Side-chain changes in an antibody Fv directed at a DUF3237 family protein

The target, from a Bacillaceae protein of the DUF3237 family and possibly a single domain of it: MKEPSLKKVMSLQIEVDEPIVAGQTGLGKRQLIPIRGGTVSGAVKGRVLPGGADAQIIRPNGRVDLSARYALETEEHEGVIVENNG

The starting Fv: VH: QVQLVQSGAEVKKPGASVKVSCKASGYTFTDYSINWVRQAPGQGLEWMGWINPASGRINYAQKVQGRVTMTADTSTSTAYMDLRSLRSDDTAVYYCARMPLFVIFPLDPSPEVWGQGTTVTVSS VL: DIVMTQTPLSLSVTPGQPASISCKSSQSVPQLLGRNQLYWYLQKPGQPPQLLIYEASNRASGVPDRFSGSGSGTDFTLKISRVEAEDVGIYYCMQRGVSRHTFGQGTKVEIK

Predicted structure:
Amino acid sequence: MKEPSLKKVMSLQIEVDEPIVAGQTGLGKRQLIPIRGGTVSGAVKGRVLPGGADAQIIRPNGRVDLSARYALETEEHEGVIVENNG
Amino acid sequence: QVQLVQSGAEVKKPGASVKVSCKASGYTFTDYSINWVRQAPGQGLEWMGWINPASGRINYAQKVQGRVTMTADTSTSTAYMDLRSLRSDDTAVYYCARMPLFVIFPLDPSPEVWGQGTTVTVSS
Amino acid sequence: DIVMTQTPLSLSVTPGQPASISCKSSQSVPQLLGRNQLYWYLQKPGQPPQLLIYEASNRASGVPDRFSGSGSGTDFTLKISRVEAEDVGIYYCMQRGVSRHTFGQGTKVEIK
Repeated sequence: MKEPSLKKVMSLQIEVDEPIVAGQTGLGKRQLIPIRGGTVSGAVKGRVLPGGADAQIIRPNGRVDLSARYALETEEHEGVIVENNG
Repeated sequence: QVQLVQSGAEVKKPGASVKVSCKASGYTFTDYSINWVRQAPGQGLEWMGWINPASGRINYAQKVQGRVTMTADTSTSTAYMDLRSLRSDDTAVYYCARMPLFVIFPLDPSPEVWGQGTTVTVSS
Repeated sequence: DIVMTQTPLSLSVTPGQPASISCKSSQSVPQLLGRNQLYWYLQKPGQPPQLLIYEASNRASGVPDRFSGSGSGTDFTLKISRVEAEDVGIYYCMQRGVSRHTFGQGTKVEIK
């Protein structure tokens, strides 16, 4: 699903939890930020499903590289997978 | 219209407790976190903690950890901050604020909303 | 906890002139799903704080375009292109971490 299409129809409010540190590497500190839930509002309504995460590398210079994946469920029980990268 | 209305001013002695309420209206109470922020006279803002009303999850500032309890009653759309073992340096205005959990793809920026503040005075 | 340090702590500005406030953090401000968790607030005299800038660079609803935010990592800046009398107050930066939030110590802006 393209990010611009979601911007046209909905807003997401995401609840996250404490990072889970997976370790230190030569590229930096690796961690997962769990996604615990949230709400979908706008033209489409629903909820953010638990179980996704924002996987991050925190570089020695402080820059954060991330890849996040999580699911939404609409009120009509349709599933949507969302991916955010940075 | 989104509103947060806080309970009235309190005067307390050292060692007592205070419980400040924050009644929310005009929105779905469980969609946003409630943050508590205080400001001592002539001082800056100090974040005290947040609660997610949907899950009951909390996080407290280290300075008040162990003395504060934040709760939310979803049936009345009211958040509470209970601060125990009061000291004179707890004298402050206490604000509640509705903040987004973490917003992605906002169609309309949801306004952040603050309560009017509750003055708590701790004096012997 | 992440310490947020604002400079200057006080500004006296001639109306119509620009103002710039720096906010530096002791470690990188969190990014949640690619979004910097850095916020700017104005507290006008006798009022609760109000949000000016969210996620480092986005103006909150109703905030004039003379306000702009920028920065990433540990260095953030709030600029007011032309200060007006209604801009008087104390400006705070705040980081919103996944666990704990922290404010800067504040910058008082006055009209000269």

The site lay mainly on strands, including Met10 to Val16, Ile33, Asp54, Gln56 and Val64, and extended into the loop at Asp17 to Pro19. CDR-H3 ran alongside Leu12 to Ile14, CDR-H2 faced Glu15, and CDR-L1 reached toward Ile33 and Asp54. Binder residues are labelled VH or VL and numbered sequentially along each chain; unlabelled residues belong to the target. All structures and binding effects described here were computed, and none was measured. Each trial was compared with the parent sequence, the best design up to that point.

1. VL S28A changed a CDR-L1 serine that made no stable contact with the target. The change appeared detrimental to predicted binding and was discarded. The alanine made no stable contact either, while VH Asp31 lost its packing on Thr39 and VH Tyr32 its packing on Gln13. Any effect was presumably indirect, perhaps through loop shape.

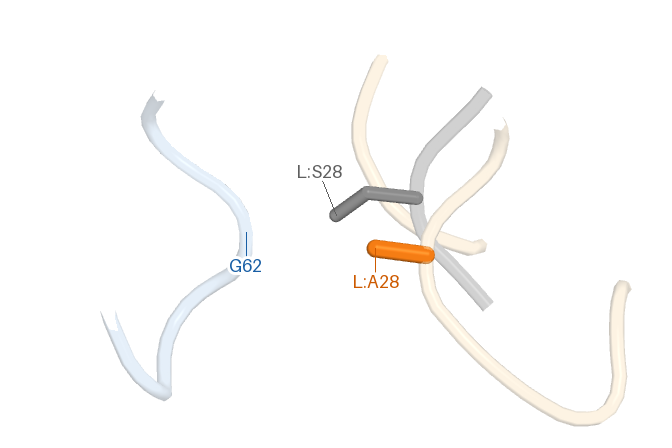
VL S28A near Gly62, with the old side chain in gray, the new one in orange and target residues in blue. Throughout, dashed lines are the polar contacts of just the one model drawn; the text goes by what most predictions agree on, which may be fewer bonds.

2. VH R57Y replaced a CDR-H2 arginine that lay against Glu15 and formed a salt bridge with it. What this did to predicted binding was weaken it severely. The variant could not be placed on the target with confidence. Tyrosine has no positive charge to offer Glu15, which probably contributed.

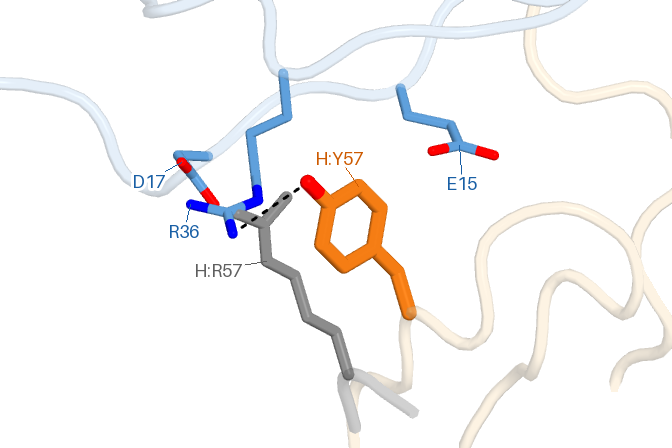
VH R57Y with Glu15, Asp17 and Arg36.

3. VH L107N and VL L33A together replaced a leucine resting on Met10 and another that lay against Asp54 and hydrogen-bonded to it through the backbone. The variant's modelled grip loosened. VH Asn107 made no lasting contact, and VL Ala33 only grazed Leu66. VH Phe105 moved onto Met10, and VH Tyr32 left Gln13. Lost hydrophobic surface was a plausible cause, but neither leucine could be singled out.

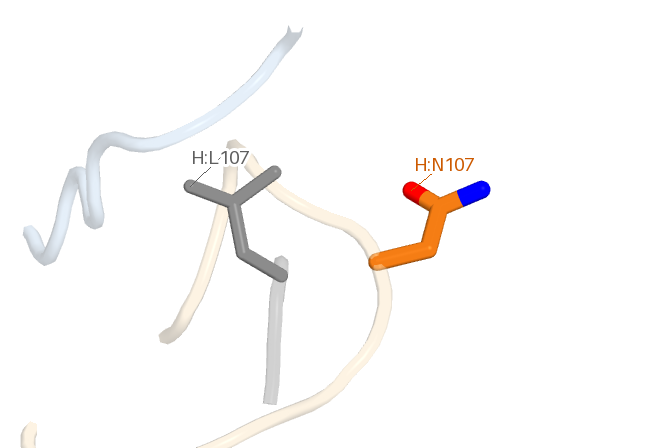
VH L107N, with the old binder superimposed on the new pose and no target residue near enough to draw.

4. VL R35Y exchanged a CDR-L1 arginine that had no regular partner on the target. The computed verdict was neutral, and the parent sequence stood. The tyrosine found no partner either, suggesting that this side chain mattered little. Packing of VH Asp31 on Thr39 and of VH Phe105 on Leu12 lapsed without evident cost.

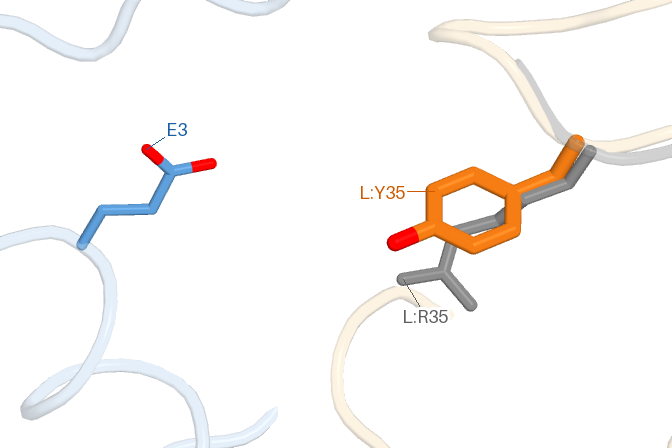
VL R35Y with Glu3.

5. VL L32K put lysine in place of a leucine nestled against Val16 and Ile33. It appeared highly detrimental to predicted binding. No reliable model of the complex emerged. Burying a charge against two aliphatic side chains is costly, so this patch probably needed a nonpolar partner.

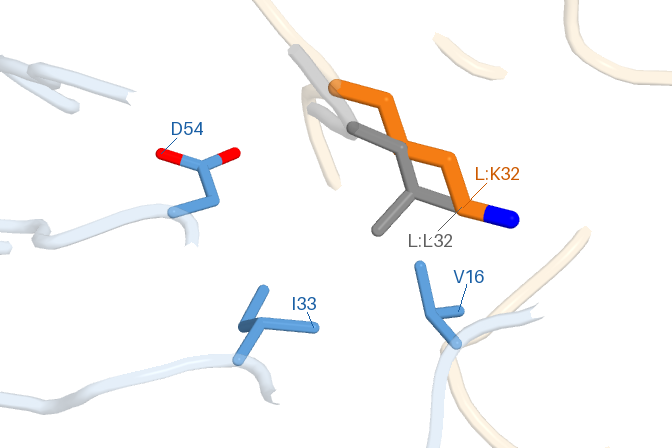
VL L32K, superimposed on the parent's pose, with Val16, Ile33 and Asp54.

6. VH L101F enlarged a CDR-H3 leucine that touched Gln13 and Ile14 and made a backbone hydrogen bond to Gln13. Its effect was to leave predicted binding about as it was, and it was not kept. The phenylalanine preserved the bond and lay against Gln13 and Glu15, while VH Phe105 gained a main-chain bond with Leu12. There was evidently room for a ring, though no clear reward.

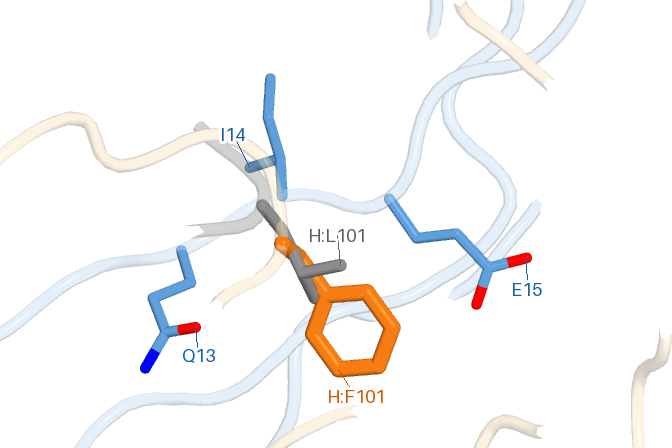
VH L101F with Gln13, Ile14 and Glu15.

7. VH F105S and VH P106T replaced a phenylalanine spread across Glu3, Leu6, Lys7 and Leu12 and a proline that just brushed Ser11. The modelled grip neither tightened nor loosened, and the parent sequence was retained. VH Ser105 made only glancing contacts, but VH Thr106 hydrogen-bonded to Ser11. VH Phe102 gained Val16, and VH Leu107 left Met10. Either the ring contributed little or the new contacts offset its loss.

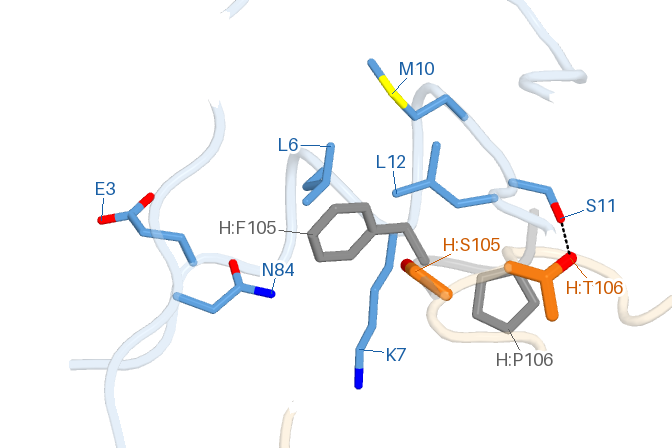
VH F105S and VH P106T with Glu3, Leu6, Lys7, Ser11 and Leu12.

8. VH F105G removed the same ring, while VL L33F enlarged the leucine beside Asp54. The predicted verdict was again neutral, and neither change was adopted. VH Gly105 scarcely met the target. VL Phe33 kept the backbone bond to Asp54 and reached Ile14, Ala68, Tyr70 and Asn84, although VH Phe102 lost its packing on Ile14. This largely hydrophobic recess seemed able to accept a bigger side chain, with gains and losses perhaps cancelling.

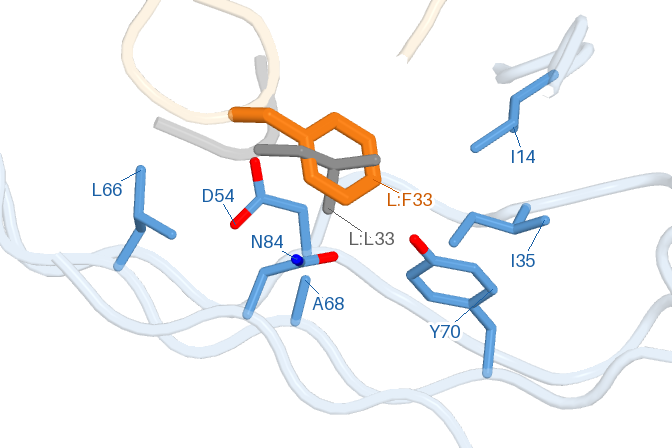
VL L33F with Ile14, Asp54, Ala68, Tyr70 and Asn84.

9. VH F102R and VL L33A replaced a phenylalanine that lay on Ile14 and paired with its main chain, along with the leucine at Asp54. The pair appeared strongly detrimental to predicted binding. The variant's position on the target was left uncertain. A charge beside Ile14 and the loss of leucine's bulk could each have disrupted hydrophobic packing.

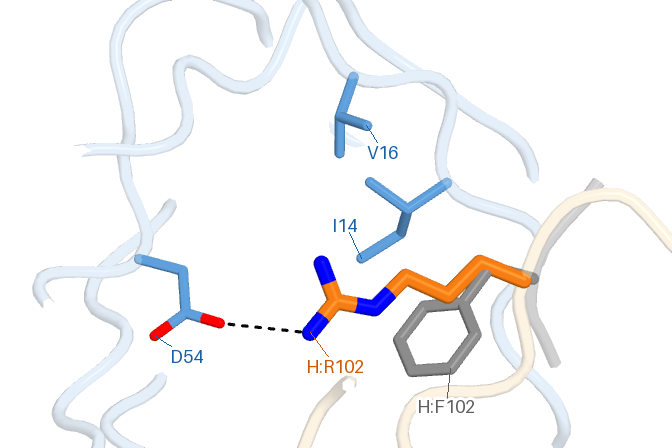
VH F102R with Ile14, Val16 and Asp54.

10. VH F102I changed that phenylalanine on Ile14 by itself. What it did to predicted binding was strengthen it, and the variant became the parent sequence. The isoleucine kept the main-chain bond with Ile14 and packed against Val16, although VH Ile104 lost contact with Ile14. Beta-branched residues favor extended backbones, so isoleucine may have suited the strand-like pairing while remaining hydrophobic.

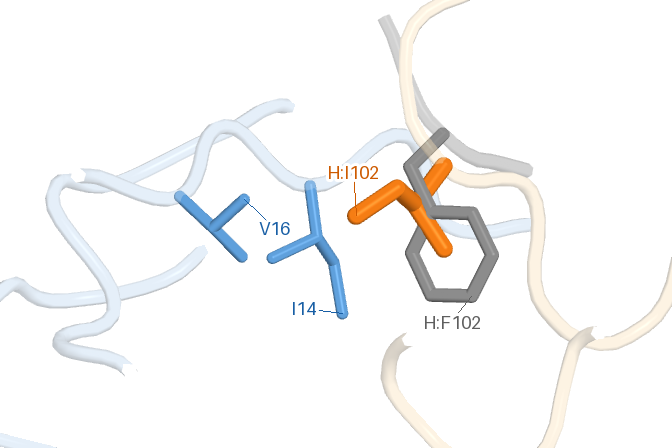
VH F102I with Ile14 and Val16.

11. VH D31S and VH N52I replaced an aspartate whose backbone bonded to Gln13 and an asparagine that hydrogen-bonded to Glu15. The modelled grip tightened, and both changes were carried forward. VH Ser31 only skimmed Gln13 and Thr39, while VH Ile52 lay against Glu15. Removing a negative charge near an acidic stretch may have helped, as may covering the glutamate's aliphatic stem; the two were not tested separately.

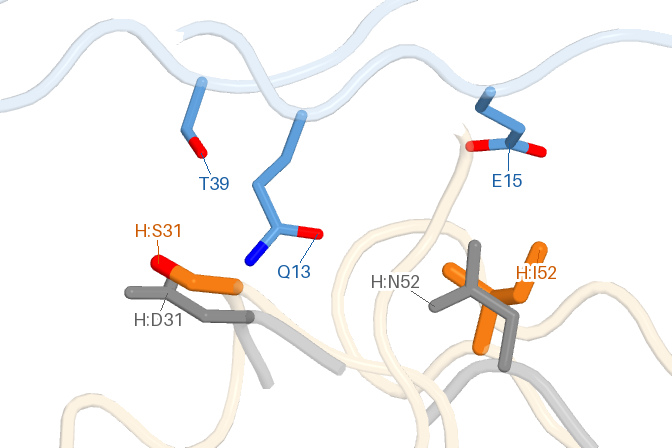
VH D31S and VH N52I with Gln13, Glu15 and Thr39.

12. VH I104V and VL L33V shortened an isoleucine that lay on Leu12 and paired with its main chain, and the leucine now touching both Ile14 and Asp54. The computed verdict was a large loss. Both backbone bonds survived: VH Val104 touched Leu12 and Ile14, while VL Val33 shifted its packing to Asn84. The smaller side chains may have filled the interface less well, but the contacts hardly explained so large an effect.

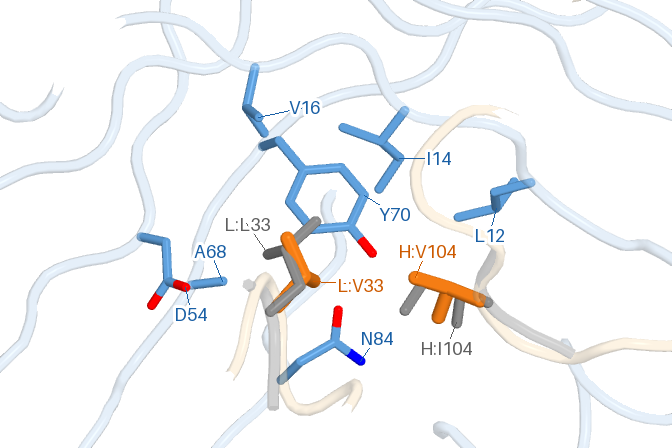
VL L33V and VH I104V with Leu12, Ile14, Asp54 and Asn84.

13. VL Q31V replaced a glutamine that rested on Val64 and bonded to Gln56 through its backbone. The change appeared beneficial to predicted binding and entered the parent sequence. Valine kept both interactions, so the contacts alone did not account for the gain. A compact nonpolar side chain may simply have matched Val64 better than a flexible amide did.

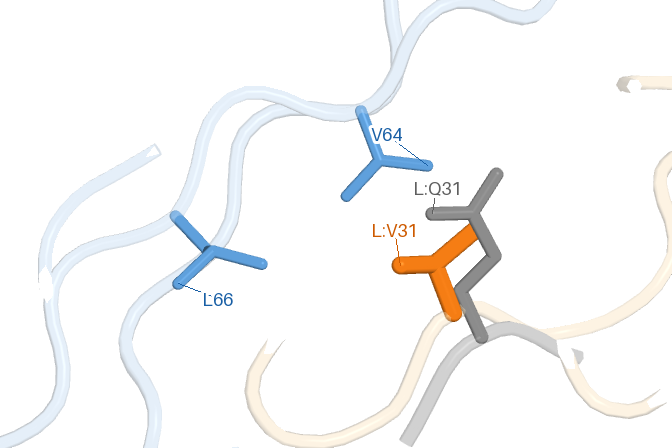
VL Q31V with Val64 and Leu66.

14. VH R57H and VH P106H replaced the arginine, which by now formed salt bridges with Glu15 and Asp17 and bonded to the Val16 backbone, and the proline near Ser11. Their joint effect was to weaken predicted binding. VH His57 hydrogen-bonded to Glu15 and touched Arg36 but made neither salt bridge, and VH His106 remained peripheral. Nearby CDR-H3 residues gained packing on Lys8 to Met10. As with tyrosine, the missing charge at VH 57 was the likelier cause.

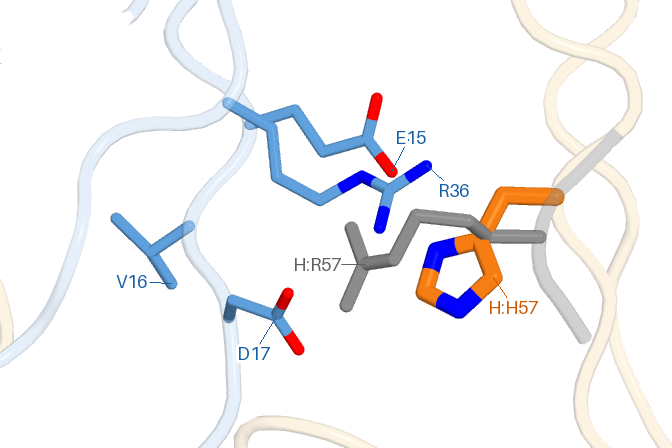
VH R57H with Glu15, Val16, Asp17 and Arg36.

15. VH Y32T and VH L101N replaced a tyrosine lying on Gln13 and the leucine that now covered Gln13 to Glu15. The modelled grip loosened sharply. VH Thr32 hardly reached the target, and VH Asn101 touched Ile14 and Glu15 but lost the backbone bond to Gln13. The bonds from VH Ser31 to Gln13 and from VH Ser55 to Glu15 also disappeared. The two larger side chains had probably helped seat the heavy chain on this strand.

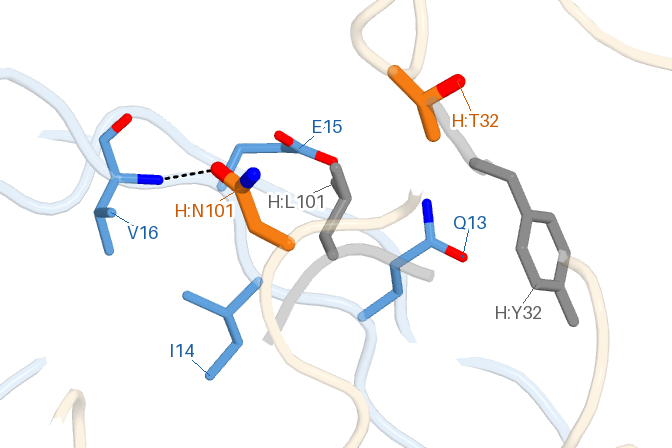
VH L101N and VH Y32T with Gln13, Ile14 and Glu15.

16. VH F105I and VL L32V changed the phenylalanine, whose backbone now bonded to Ser11, and the leucine on Ile33. The predicted verdict was a loss. VH Ile105 kept that bond, and VL Val32 touched both Val16 and Ile33, so the contacts offered no clear explanation. The earlier tolerance at VH 105 pointed tentatively to the shorter valine.

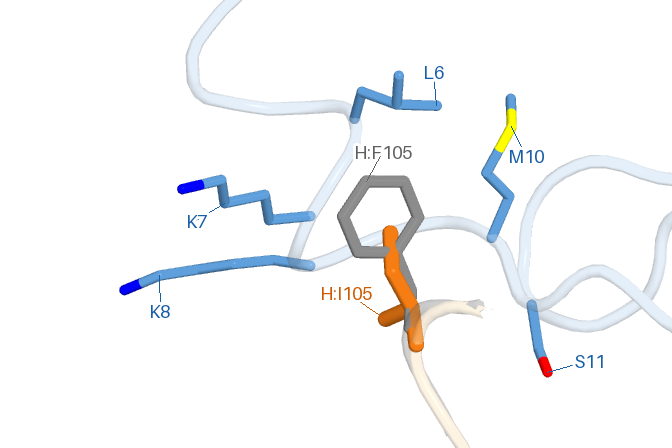
VH F105I with Leu6, Lys7, Met10 and Ser11.

17. VH L101I and VL L32N replaced the leucine over Gln13 to Glu15 and the leucine on Ile33. Together they appeared very detrimental to predicted binding. No trustworthy docked structure resulted. A polar residue facing Ile33 recalled the lysine trial, although altered branching at VH 101 could also have contributed.

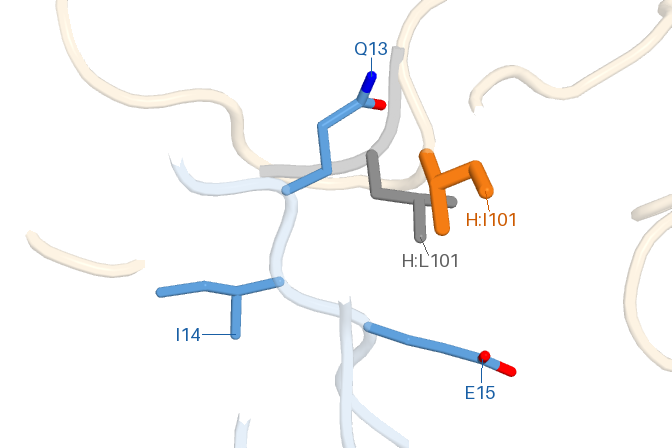
VH L101I with Gln13, Ile14 and Glu15.

The best design was that of trial 13, which carried VH D31S, N52I and F102I with VL Q31V. It was predicted to bind far better than the starting Fv, and its interface was modelled with confidence.

The final sequence: VH: QVQLVQSGAEVKKPGASVKVSCKASGYTFTSYSINWVRQAPGQGLEWMGWIIPASGRINYAQKVQGRVTMTADTSTSTAYMDLRSLRSDDTAVYYCARMPLIVIFPLDPSPEVWGQGTTVTVSS VL: DIVMTQTPLSLSVTPGQPASISCKSSQSVPVLLGRNQLYWYLQKPGQPPQLLIYEASNRASGVPDRFSGSGSGTDFTLKISRVEAEDVGIYYCMQRGVSRHTFGQGTKVEIK

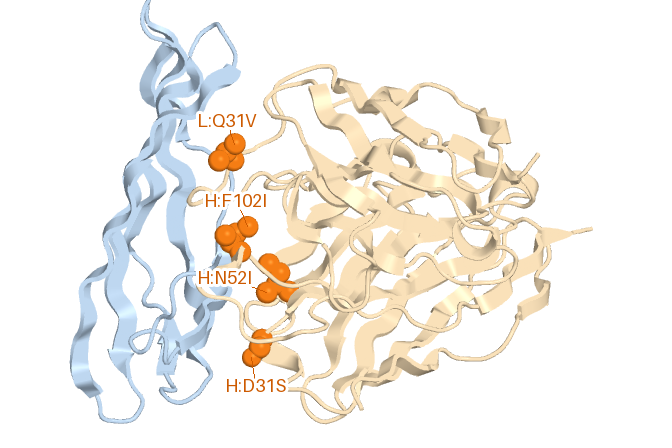
The final complex, with the target in pale blue, the binder in pale orange and side chains that differ from the start as orange spheres.

The predictions favored a binder that paired CDR-H3 with the Leu12 to Ile14 strand, through main-chain bonds from VH 102 and VH 104, and surrounded it with hydrophobic side chains. Isoleucine surpassed phenylalanine at VH 102, and leucine or phenylalanine served at VH 101, beside VH Tyr32 on Gln13. The acidic pair Glu15 and Asp17 was best met by arginine at VH 57, with VH Ser55 bonding to Glu15; serine at VH 31 and isoleucine at VH 52 were favored as a pair. In CDR-L1, the preference was for valine at VL 31 against Val64, leucine at VL 32 against Ile33, and a large hydrophobe at VL 33 near Ile14 and Asp54. VL 35 and VH 105 seemed more permissive.

The predictions argued most directly against a charge at VL 32, loss of the arginine at VH 57, and alanine at VL 28 despite its lack of contacts. On the weaker evidence of paired changes, they also discouraged shrinking VL 32, VL 33 or VH 104, and placing polar or charged side chains at VH 101 or VH 102.